# A minibinder against a Bacillaceae MerR-family regulator

The binder covered a mostly helical surface of a MerR-family DNA-binding transcriptional regulator from Bacillaceae, where a hydrophobic patch lay beside a strip of polar and acidic side chains. The 93-residue minibinder met this surface chiefly through its second helix. All structures were computed, and each change in binding described here was a prediction rather than a measurement.

Target sequence: MRIGEFIQVVHSTKDTVRHYEELGLIVPKRDSSYRSYQQKDVQDFQAIKEMQSLGLTLKEVQTFFEMKRTNGCGSDQLLQGVKLKLEKKRLEIQEQEKELKNKRLQVEGLISSLDRL

Starting binder: DEEFAEAYRGLTRRQVFRALRRALILLFFFFGGDDEEVREELADRIIRIFRLARRLGLISERQFRYLERLARRHARGEVEDEEEAEAVAEEDQ

The two are predicted to dock like this:
């Protein structure tokens, strides 16, 4: 499919798709004079969106694509590497939860102080 | 089983459905490959996970049947209709 159909199928924009191409995350086939997007490209696009929904940055997403390319799809090395990266991300999220809780308590305290004026 | 149930403790059926769909997409991305037999085996493993979630009451029967179809579509290299996924997630609420 061409870019026009692809952006509709993945519910995105031309600019976003081109940005992912520049980053090497989406690599469409060349069909003579135009880019041809395949079902694999749709699935890769979905994977990018799901990783970002978990709070991964595009740089972290690129790291996962590189790990897959380097270690081979389905390898034990890839499995262990992905688990390590996700465990680190989990710990980062847990720390952010603690920070947000502290900020919420500080805001609540300020509101309480204002109520006493 | 117990660890599996604990991972989803406190989530609604909608939230579990979305998490399992995400897991399916990512598992196929990392482990699916180009070999259709490998992808079909992966789908079978993933569907067993979905069946466990249904047995534990974490997702509805309709949600399970959608996820089962989705896994088999991914094994064949077919794409999902994201609008249909949203409808299934909402209809079981």
């Amino acid at each position: 499919m061409r870019i026009g159909e692809f952006i509709q199928v993945v519910h995105s924009t031309k600019d976003t798709v081109r940005h992912y191409e520049e980053l090497g995350l989406i690599v469409p086939k060349r069909d003579s004079s135009y880019r041809s997007y395949q079902q694999k490209d749709v699935q890769d696009f979905q994977a990018i969106k799901e990783m970002q929904s978990l709070g991964l940055t595009l740089k972290e997403v690129q790291t996962f694509f590189e790990m897959k390319r380097t270690n081979g799809c389905g390898s034990d090395q890839l499995l262990q590497g992905v688990k390590l990266k996700l465990e680190k991300k989990r710990l980062e999220i847990q720390e952010q939860e603690k920070e947000l809780k502290n900020k919420r308590l500080q805001v609540e305290g300020l509101i309480s102080s204002l109520d006493r004026l | 089983d117990e660890e599996f149930a604990e991972a989803y403790r406190g989530l609604t059926r909608r939230q579990v459905f979305r998490a399992l769909r995400r897991a399916l997409i990512l598992l196929f991305f990392f482990f699916g490959g180009d070999d259709e037999e490998v992808r079909e085996e992966l789908a079978d493993r993933i569907i067993r996970i979905f069946r466990l979630a249904r047995r534990l009451g974490l997702i509805s029967e309709r949600q399970f049947r959608y996820l089962e179809r989705l896994a088999r579509r991914h094994a064949r290299g077919e794409v999902e209709d994201e609008e249909e996924a949203e409808a299934v997630a909402e209809e079981d609420q």

Each candidate carried replacements in the incumbent, the best binder so far, and was compared with it. Replaced residues always belonged to the binder, and their contact partners to the target.

Candidate 1 changed phenylalanine 31 to methionine and valine 79 to leucine. Phe31, in helix 2, had rested on target Gly74 and Leu79, and Val79, in a loop, on Val42. The calculation favored the pair, and this became the incumbent. Met31 kept the same partners, the binder's Leu79 reached Val9 instead, and binder Glu82 gained a hydrogen bond to His11. Flexible methionine or longer leucine may have fitted better, but their effects were not separated.

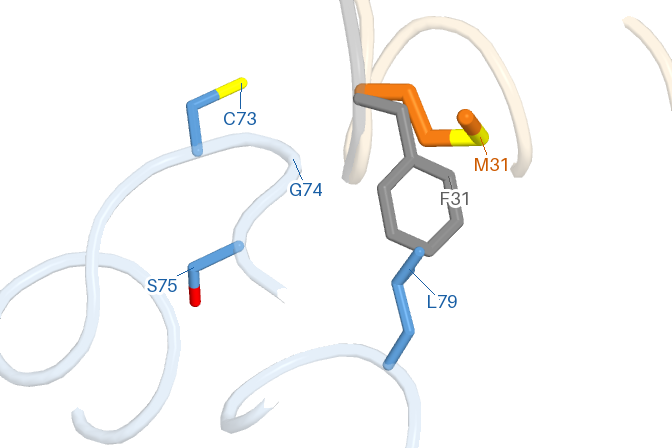
Phenylalanine 31 to methionine near target Gly74 and Leu79, with the old side chain gray, the new one orange and target residues blue. In every panel, a dashed line is a polar contact in that particular model; only those that persist from model to model count as bonds in the text.

Candidate 2 changed arginine 22 to glutamine, leucine 24 to methionine and glycine 77 to glutamine. In helix 2, Arg22 had lain against Glu50 and Leu54, forming a salt bridge with Glu50, while Leu24 had no steady partner. Loop residue Gly77 had grazed Gln39 and Gln43. Predicted to bind better, this design took over as incumbent. Gln22 kept the packing and hydrogen-bonded to Glu50 and Ser53, Gln77 settled against Gln43, and binder Glu82 packed against His11. Met24 made no lasting contact, and no single replacement could be credited.

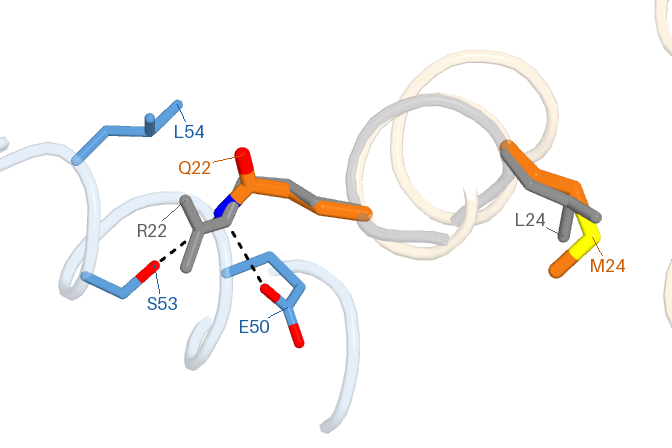
Arginine 22 to glutamine and leucine 24 to methionine, with target Glu50, Ser53 and Leu54.

Candidate 3 changed leucine 26 to glutamate and glutamate 82 to lysine. Leu26, in helix 2, had touched Ala47, Glu50 and Met51; Glu82, in helix 5, had bonded to His11. The calculation strongly disfavored it. No reliable placement emerged, plausibly because a carboxylate was costly to bury beside acidic Glu50.

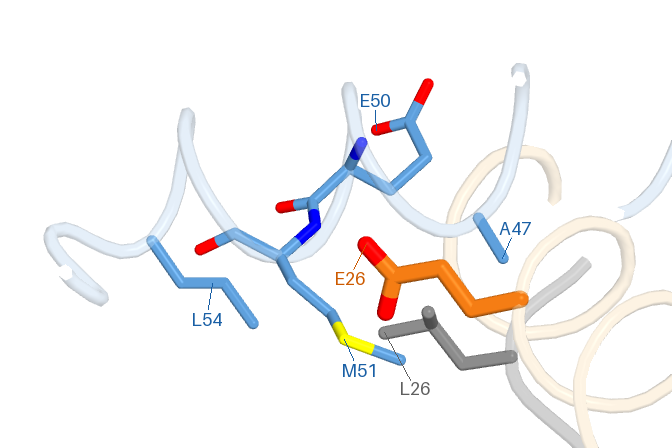
Leucine 26 to glutamate, laid onto the incumbent's pose, with target Ala47, Glu50 and Met51.

Candidate 4 changed glutamine 15 to glutamate, glutamine 22 to alanine and leucine 79 to proline. Gln15, in helix 2, had no regular contact, Gln22 had engaged Glu50, Ser53 and Leu54, and Leu79 had touched Val9. Predicted binding was about unchanged, and the incumbent stayed. Ala22 retained only packing against Glu50, Pro79 brushed Gln39, and binder Phe30 lost Met51. The hydrogen bonds from position 22 therefore appeared dispensable.

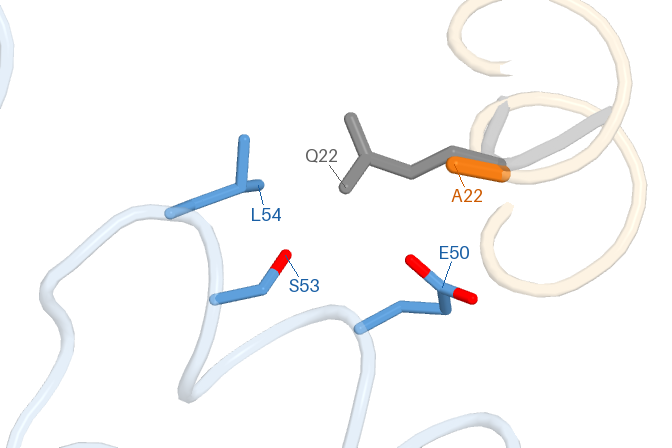
Glutamine 22 to alanine, with target Glu50, Ser53 and Leu54.

Candidate 5 changed phenylalanine 29 to asparagine, methionine 31 to asparagine and leucine 79 to threonine. Phe29, in helix 2, had sat among Asp44, Ala47, Met51, Phe65 and Lys68, with a backbone hydrogen bond to Lys68. Met31 had touched target Gly74 and Leu79, and the binder's Leu79 had touched Val9. By the model, it was far less likely to bind. Its position was uncertain, probably because small polar groups could not cover the hydrophobic patch.

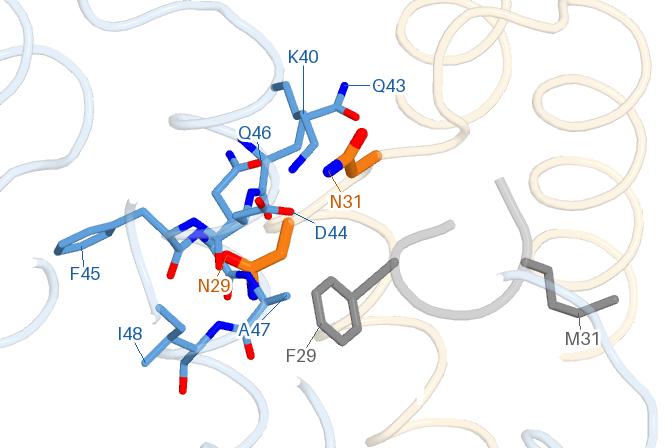
Phenylalanine 29 and methionine 31 to asparagine, laid onto the incumbent's pose, with target Gln43, Asp44 and Ala47.

Candidate 6 changed isoleucine 25 to leucine and aspartate 34 to arginine. Ile25, in helix 2, had spanned Gln46, Ala47 and Glu50; Asp34, in a loop, had skimmed Lys40. The result was predicted to bind much worse. Leu25 held only Glu50, and Arg34 found no steady partner. Isoleucine's branching may have suited the surface better, or a positive charge near Lys40 may have hurt.

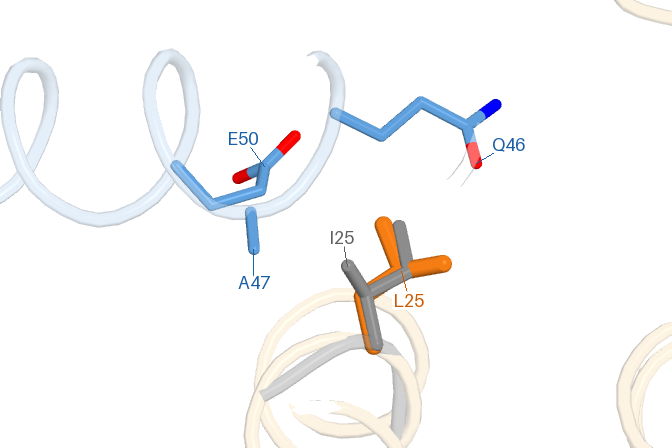
Isoleucine 25 to leucine, with target Gln46, Ala47 and Glu50.

Candidate 7 changed glutamine 22 to tryptophan and phenylalanine 30 to leucine. Gln22 had bonded to Glu50 and Ser53. Phe30, in helix 2, had nestled among Met51, Phe64, Leu78 and Val82, its backbone bonded to that of Gly74. This pair was heavily disfavored by the calculation. Trp22 lost Ser53, while Leu30 kept the backbone bond and gained target Leu79 but missed Met51 and Phe64. Binder Leu26 and Phe29 also shed contacts, suggesting that an underfilled pocket loosened the helix.

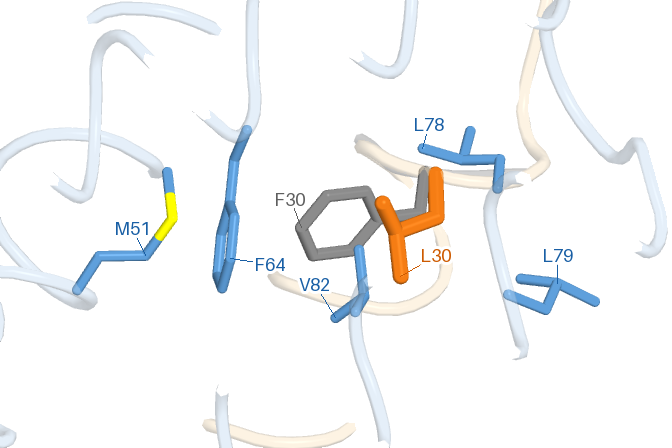
Phenylalanine 30 to leucine, with target Met51, Phe64, Leu78 and Val82.

Candidate 8 changed phenylalanine 29 to tyrosine, histidine 74 to tyrosine and leucine 79 to arginine. Phe29 had lain by Met51 and Phe65, His74 in helix 4 had packed and bonded with Gln43, and Leu79 had met Val9. The model made binding much less likely. Tyr29 hydrogen-bonded to Asp44 but lost Met51 and the backbone bond to Lys68. Tyr74 bonded to Gln46 instead, Arg79 scarcely reached Val9, and binder Arg39 and Gln77 released Gln43. The new bonds apparently did not repay these losses.

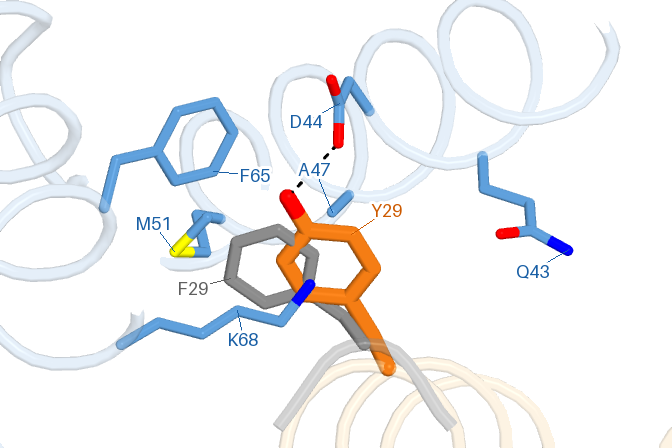
Phenylalanine 29 to tyrosine, with target Asp44, Met51, Phe65 and Lys68.

Candidate 9 changed leucine 26 to histidine and aspartate 34 to valine. Leu26 had covered Ala47, Glu50 and Met51, and Asp34 had just reached Lys40. Far worse binding was predicted. His26 lost Ala47, Val34 had no stable contact, and binder Phe29 left Asp44. A flat, polar ring probably suited this spot poorly, although losing Asp34 could also have mattered.

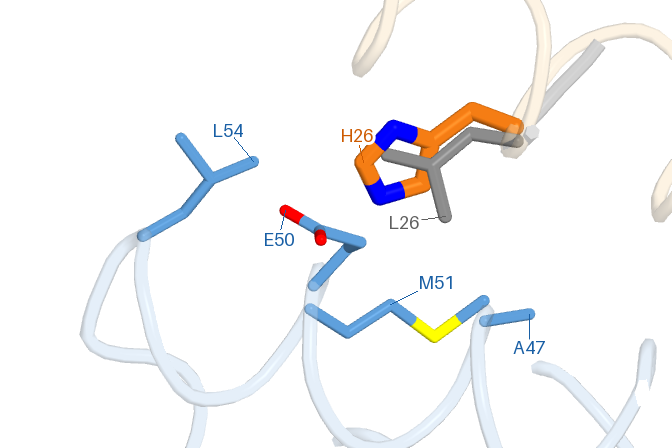
Leucine 26 to histidine, with target Ala47, Glu50 and Met51.

Candidate 10 changed phenylalanine 30 to valine, glycine 33 to phenylalanine and leucine 79 to serine. Phe30 had reached Met51 and Phe64, loop residue Gly33 had grazed Cys73, and Leu79 had touched Val9. The calculation disfavored it by a wide margin. Phe33 packed against Cys73 and Ser79 brushed Gln39, but Val30 fell short of Met51 and Phe64. Added bulk at the edge seemingly could not offset a gap in the center.

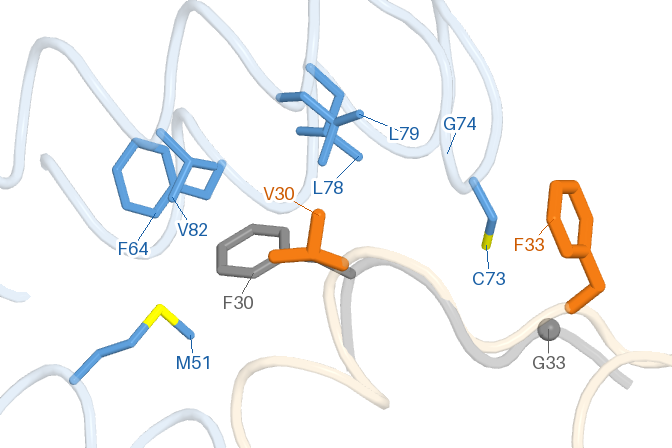
Phenylalanine 30 to valine and glycine 33 to phenylalanine, with target Met51, Phe64 and Cys73.

Candidate 11 changed glutamine 22 to alanine, histidine 74 to glutamine and leucine 79 to proline. The old residues had engaged, respectively, the Glu50 area, Gln43 and Val9. It was predicted to bind worse. Ala22 touched only Glu50, Pro79 packed against Gln39, and Gln74 added a hydrogen bond to Gln43. Candidate 4 had tolerated Ala22 and Pro79, which pointed to the loss of His74, though that candidate also carried Glu15. The contacts did not explain the decline.

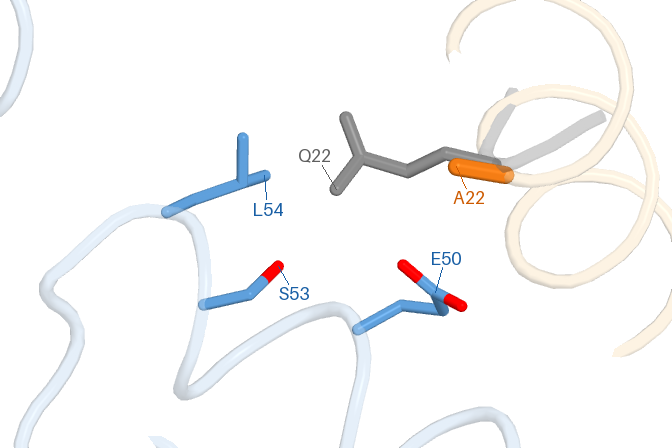
Glutamine 22 to alanine, with target Glu50, Ser53 and Leu54.

Candidate 12 changed arginine 21 to leucine and phenylalanine 30 to leucine. Arg21, in helix 2, had formed a salt bridge with Glu50, and Phe30 had filled the pocket by Phe64. Binding was far less likely, by the model. The binder shifted, Leu21 had no steady partner, and Leu30 again missed Met51 and Phe64. Both the lost charge pairing and the smaller side chain may have contributed.

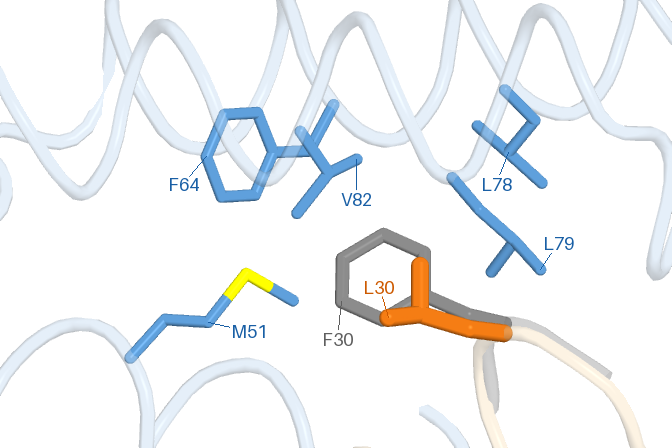
Phenylalanine 30 to leucine, with target Met51, Phe64, Leu78 and Val82.

Candidate 13 changed phenylalanine 29 to valine and glutamine 77 to arginine. Phe29 had stretched from Asp44 to Met51 and Lys68, and Gln77 had leaned on Gln43. The calculation came out strongly against it. Val29 kept the backbone bond but lost packing with Asp44, Met51 and Lys68, while Arg77 moved to like-charged Lys40. Binder Arg39 and Glu82 lost their hydrogen bonds. Valine was probably too small to replace the ring.

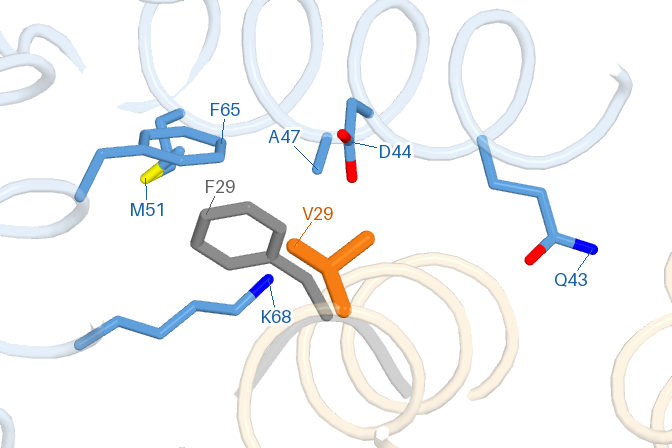
Phenylalanine 29 to valine, with target Asp44, Met51, Phe65 and Lys68.

Candidate 14 changed isoleucine 25 to tryptophan, phenylalanine 29 to valine and histidine 74 to tyrosine. Ile25 and Phe29 had shared Ala47, and His74 had held Gln43. The prediction was for much worse binding. The model found no dependable arrangement, perhaps because tryptophan crowded the helix while valine left a hollow.

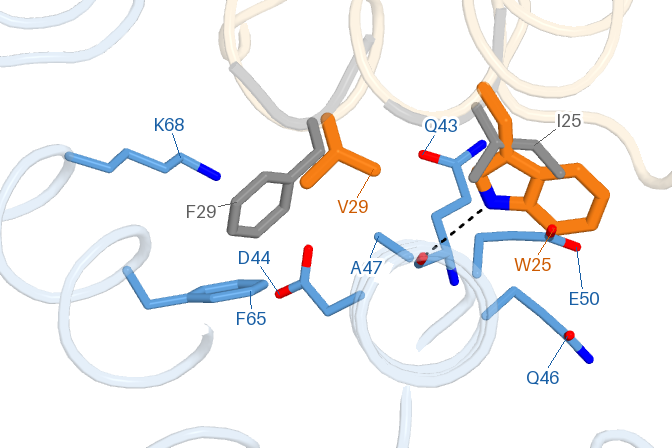
Isoleucine 25 to tryptophan and phenylalanine 29 to valine, with target Gln46, Ala47, Glu50 and Phe65.

Candidate 15 changed methionine 31 to phenylalanine, glutamine 77 to glycine and leucine 79 to valine, all starting residues. Met31 had touched target Gly74 and Leu79, Gln77 had touched Gln43, and the binder's Leu79 had touched Val9. The calculation disfavored the reversal. Phe31 and Val79 kept those partners, but Gly77 made only glancing contact, binder Phe30 lost Met51, and Glu82 lost its bond to His11. This supported a benefit from candidate 1's pair.

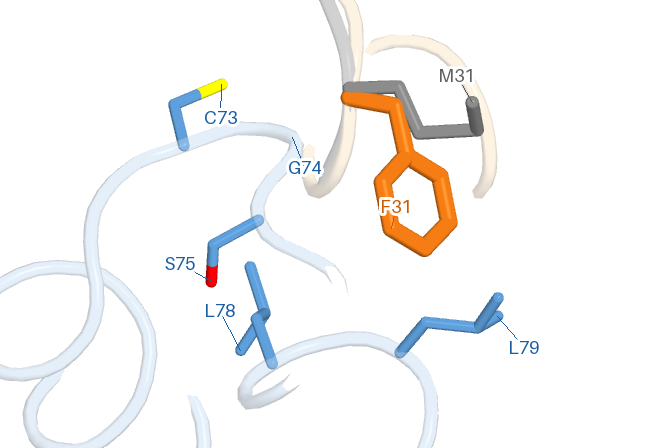
Methionine 31 to phenylalanine, with target Gly74, Leu78 and Leu79.

Candidate 16 changed glutamine 22 to arginine and glutamine 77 to glycine. Gln22 had bonded to Glu50 and Ser53, and Gln77 had packed against Gln43. By the model it was about as likely to bind, so the incumbent remained. Arg22 restored the Glu50 salt bridge, and Gly77 grazed Gln39 and Gln43. Only Met24 distinguished this design from candidate 1, hinting that it helped in a way the contacts did not show.

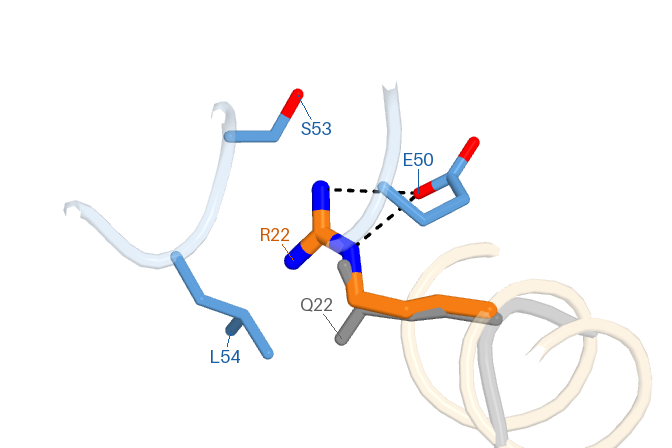
Glutamine 22 to arginine, with target Glu50, Ser53 and Leu54.

Candidate 17 changed arginine 21 to glutamine and phenylalanine 30 to glutamate. Arg21 had paired with Glu50, and Phe30 had lain among Met51, Phe64, Leu78 and Val82. It was predicted to bind far worse. No trustworthy pose was found, likely because a charge was directed into a nonpolar pocket while a salt bridge was removed.

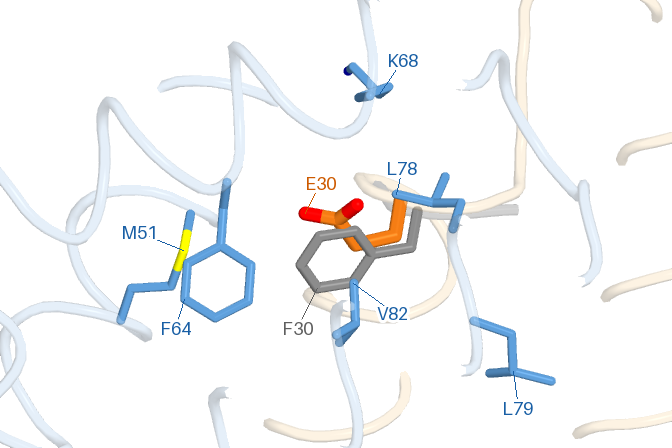
Phenylalanine 30 to glutamate, with target Met51, Phe64, Leu78 and Val82.

Candidate 2 was the best overall, carrying Gln22, Met24, Met31, Gln77 and Leu79. Its interface was modelled with confidence, and it was predicted to bind far better than the starting design.

Final binder: DEEFAEAYRGLTRRQVFRALRQAMILLFFFMGGDDEEVREELADRIIRIFRLARRLGLISERQFRYLERLARRHARQELEDEEEAEAVAEEDQ

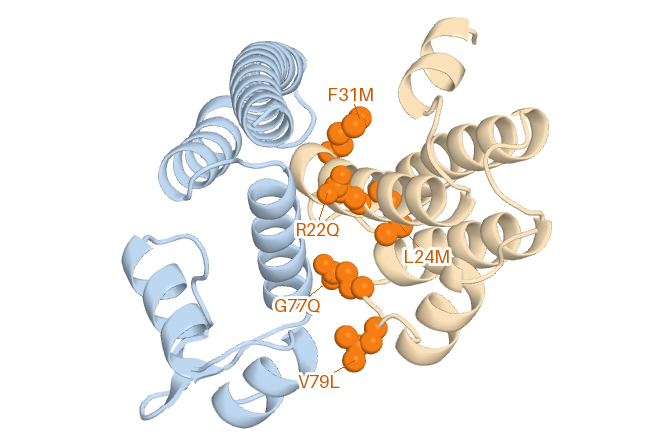
The final complex, with the target pale blue, the binder pale orange and side chains differing from the start as orange spheres.

The predictions favored a binder anchored through helix 2, although every replacement was tested alongside others. Phenylalanines at binder positions 29 and 30 filled the patch around target Met51, Phe64 and Phe65, and aliphatic Ile25 and Leu26 covered Ala47. At the margins, the favored designs kept Arg21 against Glu50, Arg39 and His74 against Gln43, Glu82 against His11, and Asp34 near Lys40. Met31 was preferred together with Leu79, and Met24 possibly helped indirectly. Position 22 accepted glutamine, arginine or alanine, and position 77 glutamine or glycine. The changes to avoid, on these predictions, were shrinking either phenylalanine, putting polar or charged groups at 26, 29 or 30, reshaping Ile25, and trading central packing for extra hydrogen bonds.